# Edits to a nanobody against a Rhizophagus irregularis SAM domain-containing protein

Target, SAM domain-containing protein from Rhizophagus irregularis: MDLCLKEIIHNFTTNELLFYLDNLNLQLDQEDIEILKRSKISGPNFLHLNKEDLLRINLELGPAITLSVFISKINAGTVQQEDLIPCIMRMKRPYSEYF

Starting nanobody (numbered sequentially, not by an antibody scheme): QVQLQESGGGLVQAGGSLRLSCAASGNDFSRMTLGWYRQAPGKERELVASISRGGVTNYADSVKGRFTISRDNAKNTVYLQMNSLKPEDTAVYYCAAADAGSVVFGLFFEDDYSYWGQGTQVTVSS

Folding the sequences together gives this model.
């Protein structure tokens, strides 16, 4: 399980989460980002969302599936990011300073 | 390849304002994440502000409410409007850019940014 990624995401504010998601290749458009913002989805909440929750906040089916699959992979520890720096090297500062 | 060129630095009195500009040459500006970093003498380089390709902004706590990052994709330019400047804002300011999808844990990691300007000096006198 990739505990480092899960812990970093868990500590994101809504704005930090949206910045992160917008920089990924998840094909989210501005409307998708605005829906998440209006719903005040933060790191802790994000990791507990499923497809049904995402549809309830009026995401379209495509983005809802995309995000639900991504969340599942994070929680299962199977997220593979090809440009990833080892978790130890990403923590150039004490963990508490990122949040 | 992207090349970044900062401008707008200089000497300013405390309480004053400056606007930094960073012009990008090359393709793909509109798909990049842009950031402003600064390095004061004897300190590590730190993130000041960043803006995603979709316009989501992020600010260091020390500048929130005083600085505004913006981008103009038609001019391939990112801006940093700095208001209510303080002596502790004195630093060399760097423009940085990252390709889409290359930002890993990306709110605060300078290692995610592949392209850097040469820096512009901002000096705030008391």
């Amino acid at each position: 399980m990739d505990l480092c990624l899960k812990e970093i995401i868990h500590n994101f504010t809504t704005n930090e989460l949206l910045f992160y998601l917008d920089n990924l290749n998840l094909q989210l458009d501005q409307e998708d980002i605005e829906i998440l913002k209006r719903s005040k989805i933060s790191g802790p909440n994000f990791l507990h969302l499923n497809k049904e929750d995402l549809l309830r906040i009026n995401l379209e089916l495509g983005p809802a599936i995309t995000l639900s699959v991504f969340i599942s992979k994070i929680n299962a520890g199977t997220v593979q990011q090809e440009d990833l720096i080892p978790c130890i090297m990403r923590m150039k500062r004490p963990y508490s300073e990122y949040f | 390849q992207v090349q970044l060129q900062e401008s707008g630095g200089g000497l300013v009195q405390a309480g004053g304002s400056l606007r930094l500009s960073c012009a990008a040459s090359g393709n793909d500006f509109s798909r990049m994440t842009l950031g402003w970093y600064r390095q004061a003498p004897g300190k590590e380089r730190e993130l000041v502000a960043s803006i995603s390709r979709g316009g989501v902004t992020n600010y260091a706590d020390s500048v929130k409410g005083r600085f505004t990052i913006s981008r103009d994709n038609a001019k391939n330019t990112v801006y940093l409007q700095m208001n209510s400047l303080k002596p502790e804002d004195t630093a060399v300011y760097y423009c940085a850019a990252a390709d889409a999808g290359s930002v890993v844990f990306g709110l605060f990691f300078e290692d995610d940014y592949s392209y850097w300007g040469q820096g512009t000096q901002v000096t705030v006198s008391s």

All structures and effects were computed, not measured, with each effect judged by comparing predicted interfaces.

## 1. Ile51Arg and Phe105Asp

Charges replaced hydrophobic residues in CDR2 and CDR3. The starting nanobody had no reliable placement on the target, so neither old residue had assignable contacts. The mutant was predicted to bind more weakly and also lacked a dependable pose, leaving the cause unknown.

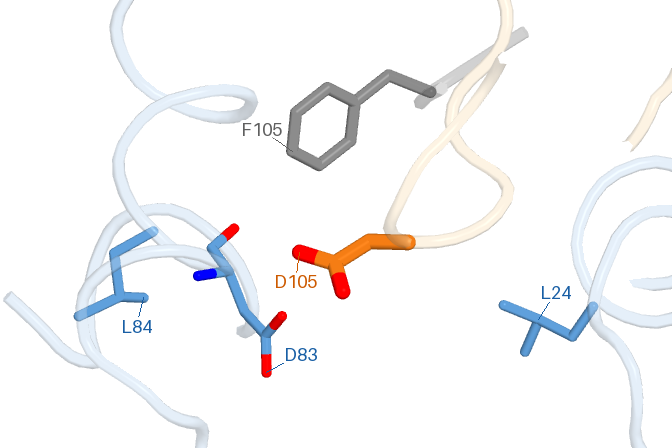
Phe105Asp near target Leu24, Asp83 and Leu84, with the old binder overlaid on the new pose (old side chain gray, new orange, target blue). The close-ups each come from a single predicted structure, whose polar contacts are dashed; the text counts only contacts that most of the models share.

## 2. Thr33Asn and Gly54Tyr

Neither Thr33 in CDR1 nor Gly54 in CDR2 had known partners. The predicted effect of the pair was negative. Docking stayed uncertain, and the two edits could not be separated.

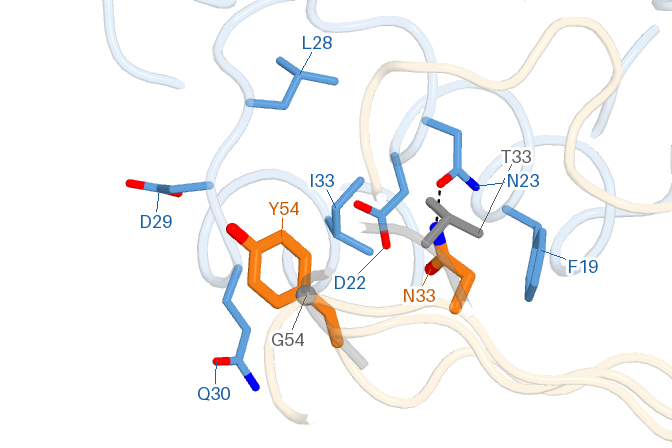
Gly54Tyr and Thr33Asn with target Phe19, Asp22, Asn23 and Gln30.

## 3. Phe109Arg

An aromatic CDR3 residue, also without defined contacts, became positively charged. The modelled interaction was essentially unchanged and still poorly located, so the parent sequence was retained.

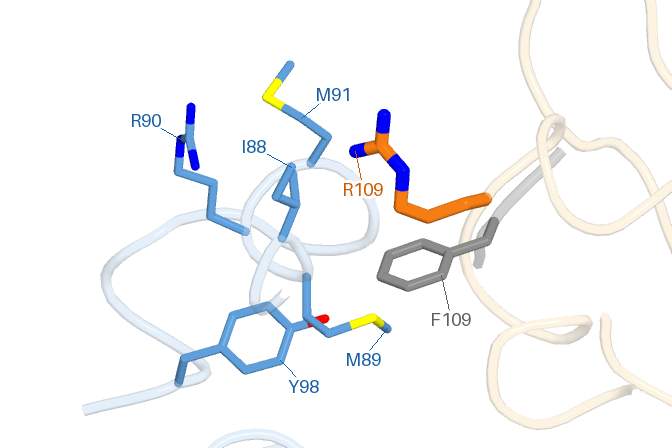
Phe109Arg with target Met89, Arg90, Met91 and Tyr98.

## 4. Ser50Trp, Leu107Ile and Phe109Ala

This mutant enlarged one CDR2 side chain and reshaped or shortened two in CDR3, none with established contacts. The combination was expected to hurt, and no trustworthy pose emerged to explain why.

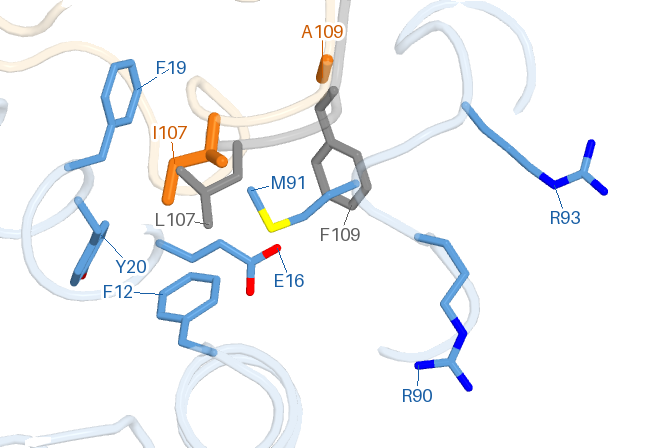
Leu107Ile and Phe109Ala with target Phe12, Glu16, Phe19 and Arg93.

## 5. Gly54Phe, Gly106Pro and Leu107Arg

Two glycines and a leucine, all without identifiable partners, were replaced. The mutant was predicted to bind more tightly and became the parent sequence.

A defined pose now appeared. Binder Phe54 lay against target Asp22, Asp29 and Gln30, with a backbone hydrogen bond to Asp22. In CDR3, Pro106 rested on target Phe12, Glu16 and Phe19, while Arg107 formed a salt bridge with that glutamate. Added surface, a stiffer loop and charge pairing may all have contributed.

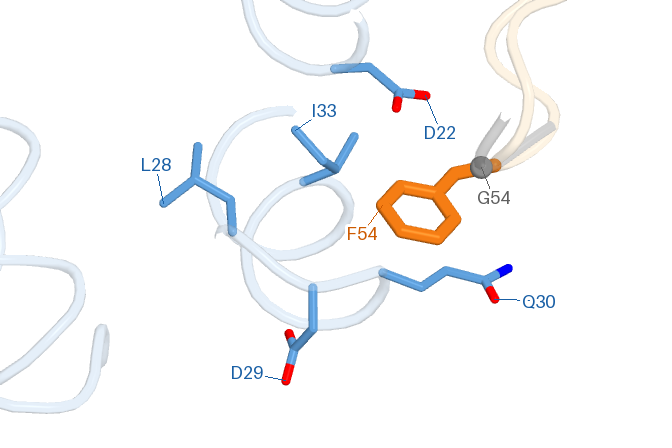
Gly54Phe with target Asp22, Asp29, Gln30 and Ile33.

## 6. Ser52Glu and Val104Ile

Binder Ser52 and Val104 both touched target Phe19, and the serine also hydrogen-bonded to target Asp22. The modelled interaction became much weaker, and the pose was no longer reliable. Glutamate was plausibly repelled by Asp22, although the bulkier isoleucine could also have interfered.

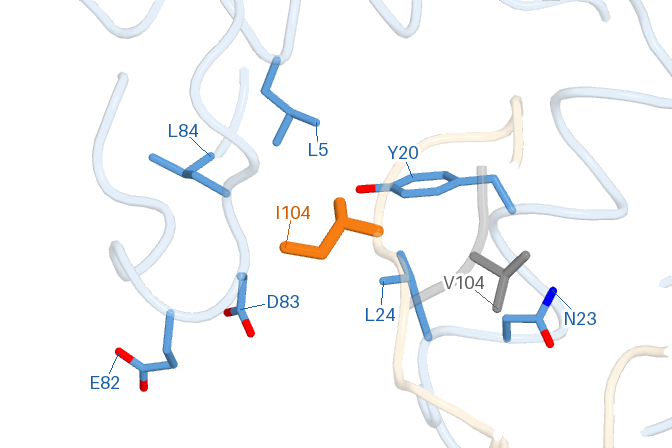
Val104Ile, overlaid on the earlier pose, with target Tyr20, Asn23 and Leu24.

## 7. Pro106Thr and Arg107Leu

Binder Pro106 had met target Phe12, Glu16 and Phe19, and Arg107 had paired with the glutamate. Replacing both was expected to hurt. The nanobody lost its clear placement despite keeping Phe54, suggesting that loop rigidity, positive charge or both mattered in CDR3.

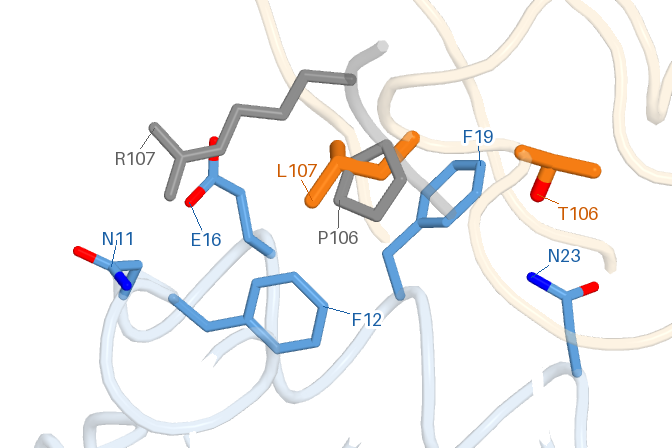
Arg107Leu and Pro106Thr, overlaid on the earlier pose, with target Phe12, Glu16 and Phe19.

## 8. Val104Asn, Phe105Leu and Asp112Tyr

In CDR3, Val104 contacted target Phe19, Phe105 sat against target Ile8, Phe12 and Tyr20, and Asp112 had no consistent partner. Weaker binding was predicted, with no dependable pose. A polar residue at 104 and a smaller one at 105 may have covered this hydrophobic patch less well.

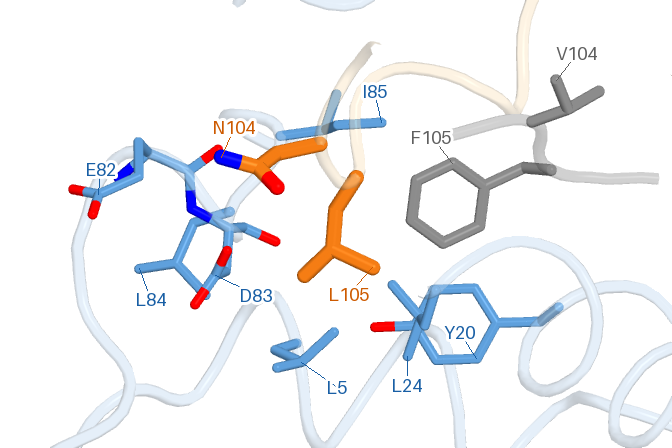
Phe105Leu and Val104Asn, overlaid on the earlier pose, with target Leu5, Tyr20, Leu24 and Ile85.

## 9. Met32Leu

Met32, in CDR1, made no persistent contact with the target. The predicted effect was neutral, and the edit was not kept. Leucine likewise stayed out of the interface, which probably explained the indifference, although binder Val103 lost its contact with target Leu24.

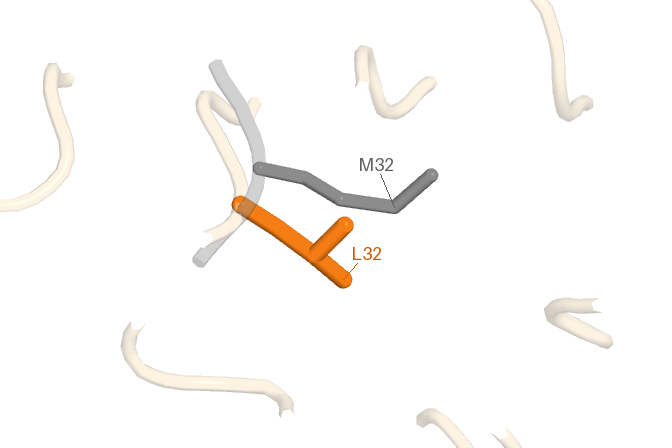
Met32Leu, with no target residue near enough to be drawn.

## 10. Ser50Tyr

The small binder Ser50 lay against target Phe19. With tyrosine there, the modelled interaction weakened and the docking became uncertain. There was probably too little room for a second aromatic ring.

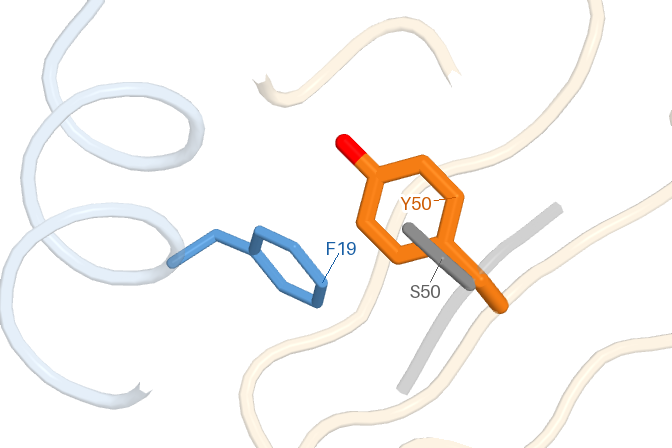
Ser50Tyr beside target Phe19.

## 11. Ile51Asp, Phe54Ile and Ser102Thr

Binder Ile51 and Ser102 only grazed target Phe19 and Asn23, respectively, whereas Phe54 engaged target Asp22, Asp29 and Gln30. The mutant was predicted to bind more weakly and could not be placed reliably. Losing the broad ring at 54 was one possible cause. Another was putting a charge at 51, a position that usually faces the nanobody core.

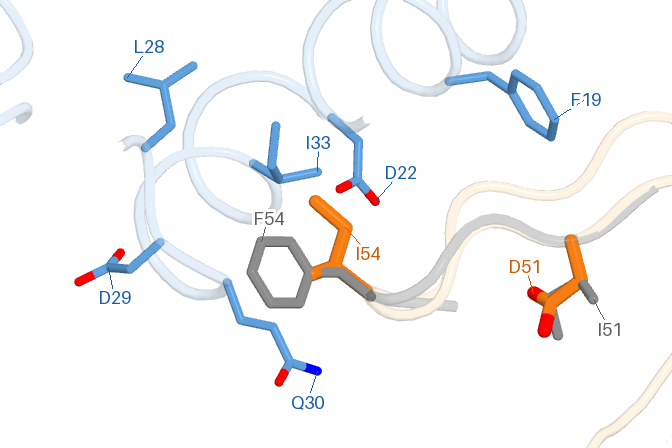
Phe54Ile and Ile51Asp, overlaid on the earlier pose, with target Phe19, Asp22, Asp29 and Gln30.

## 12. Ser52Thr and Ser102Gly

Binder Ser52 touched target Phe19 and hydrogen-bonded to target Asp22, while Ser102 brushed target Asn23. Together the edits were expected to help, and both entered the parent sequence.

Thr52 preserved the serine's contacts while adding a methyl group, and Gly102 still only skimmed Asn23. Elsewhere, binder Phe105 reached target Tyr98 and binder Phe109 reached target Glu97, while binder Val56 left target Asn15. A snugger fit at 52 or extra backbone freedom at 102 may have let the loops settle differently.

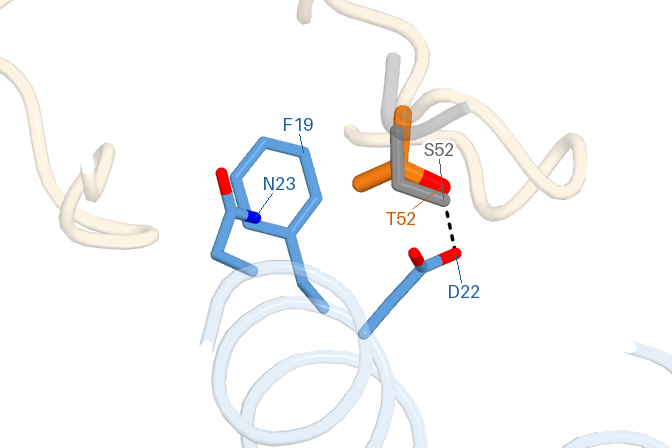
Ser52Thr with target Phe19, Asp22 and Asn23.

## 13. Thr52Arg, Gly102Ser and Phe105Glu

Binder Thr52 contacted target Phe19 and Asp22, Gly102 lightly touched target Asn23, and Phe105 nestled among target Ile8, Phe12, Tyr20 and Tyr98. The predicted effect was strongly negative, and no credible pose remained. Serine at 102 had been compatible with docking before, so the likelier causes were a charge in the hydrophobic pocket at 105 and crowding at 52.

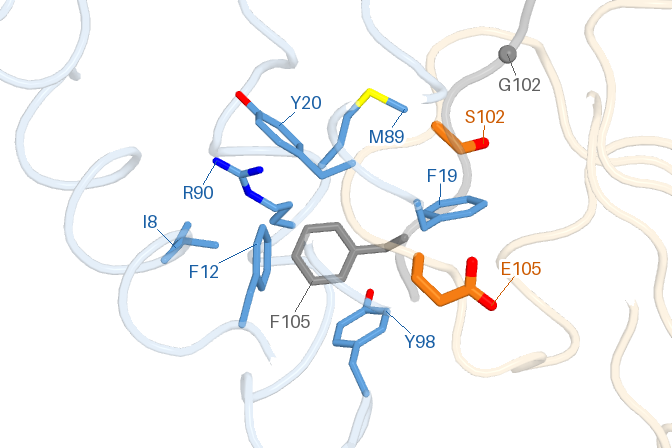
Phe105Glu and Gly102Ser with target Ile8, Phe12, Tyr20 and Tyr98.

## 14. Arg53Tyr, Val56Met and Phe105Thr

Binder Arg53 held target Asp22 through a salt bridge and a hydrogen bond to its backbone. Val56 lay on target Leu18 and Phe19, and Phe105 occupied its largely aromatic pocket. Much weaker binding was predicted, and the placement became unreliable. Removing a charge pair and a large hydrophobic anchor together was the probable reason, though no edit was isolated.

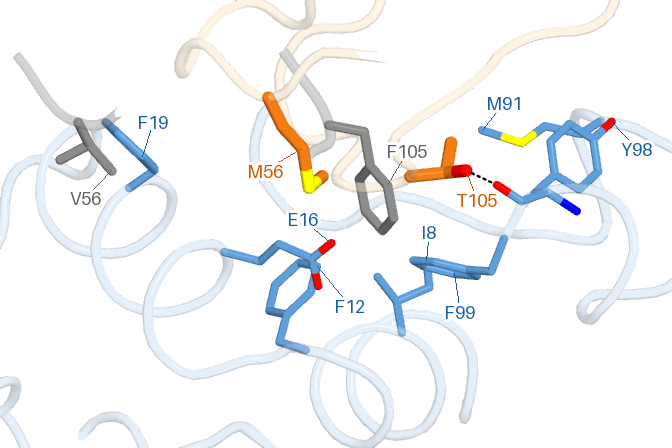
Phe105Thr and Val56Met with target Ile8, Phe12, Phe19 and Tyr98.

## 15. Ser50Ala

Binder Ser50 still adjoined target Phe19. With alanine, the modelled interaction became much stronger, and this mutant became the parent sequence. Ala50 touched the same ring, so no new partner accounted for the gain. Removing a hydroxyl from a tight, nonpolar spot probably improved the fit, consistent with the poorer predictions for mutants carrying tyrosine or tryptophan there.

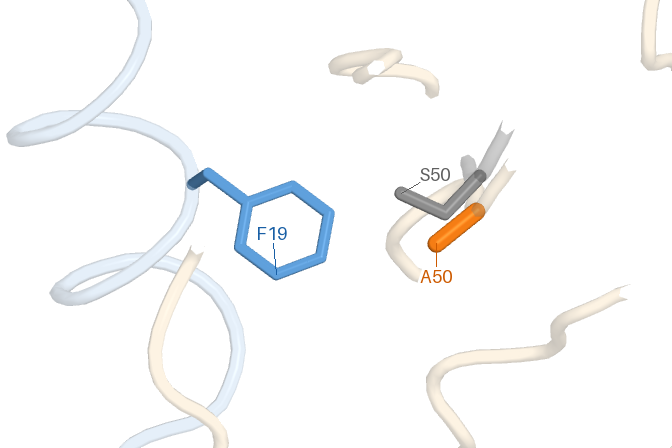
Ser50Ala beside target Phe19.

## 16. Phe109Ile

Binder Phe109 rested on target Arg93 and Tyr98. Isoleucine was expected to hurt and was not adopted.

Ile109 kept only the Tyr98 contact. Binder Phe105 also lost target Ile8, and binder Arg107 lost a hydrogen bond to the target Tyr98 backbone. Binder Phe108 gained contact with target Arg93, and binder Val104 gained a backbone hydrogen bond with target Asn23, but these apparently did not compensate. The flat ring may have both suited the arginine and helped position CDR3.

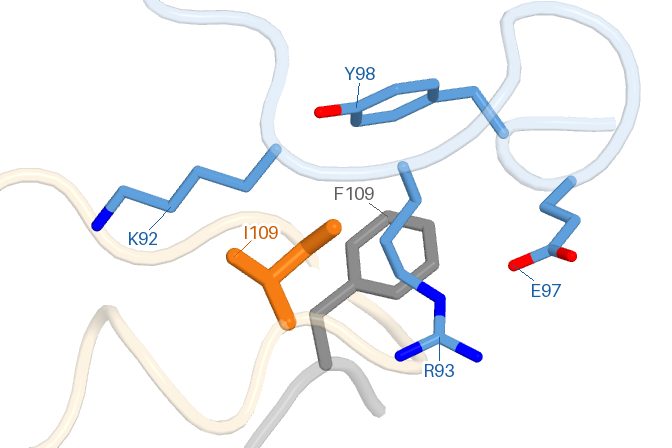
Phe109Ile with target Lys92, Arg93, Glu97 and Tyr98.

## The best design and what the target favored

Mutant 15 was the best design overall: QVQLQESGGGLVQAGGSLRLSCAASGNDFSRMTLGWYRQAPGKERELVAAITRFGVTNYADSVKGRFTISRDNAKNTVYLQMNSLKPEDTAVYYCAAADAGGVVFPRFFEDDYSYWGQGTQVTVSS

It carried Ser50Ala, Ser52Thr, Gly54Phe, Ser102Gly, Gly106Pro and Leu107Arg. It was predicted to bind much more tightly than the starting nanobody, with moderate confidence in the interface.

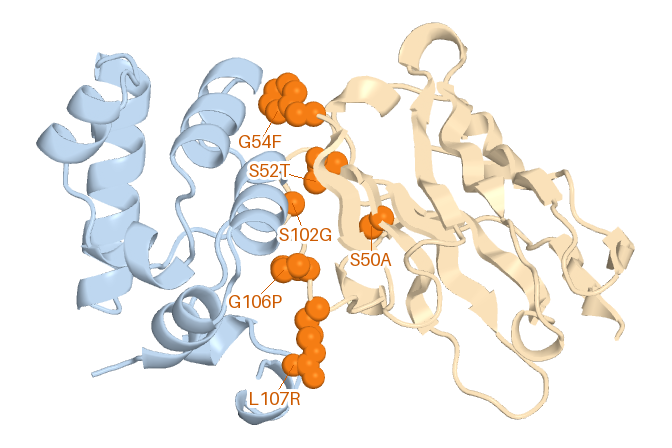
The final complex, with the target pale blue, the binder pale orange and side chains that differ from the start as orange spheres.

The predictions favored surrounding target Phe19 with compact side chains, including binder Thr33, Ala50, Thr52, Val56, Val104 and Pro106. The clearest preference was at 50, for a small, nonpolar residue. Target Asp22 suited a short hydroxyl side chain at binder position 52 and a positive charge at 53, with Phe54 extending across target Asp29, Gln30 and Ile33.

In CDR3, the models favored phenylalanine at 105, among target Leu5, Ile8, Phe12, Tyr20, Ile85 and Tyr98, and at 109, against target Arg93 and Tyr98. Binder Gly102 made a backbone hydrogen bond with target Asn23, and binder Asp111 paired with target Arg93. Binder Arg107 ultimately hydrogen-bonded to the backbone of target Tyr98 and Phe99, in place of its earlier salt bridge.

The predictions argued against bulk at binder position 50, long charged residues at 52, and smaller or charged replacements for the phenylalanines at 54, 105 and 109 in the docked design. Only positions 50 and 109 among these were tested alone, so the other preferences remained tentative.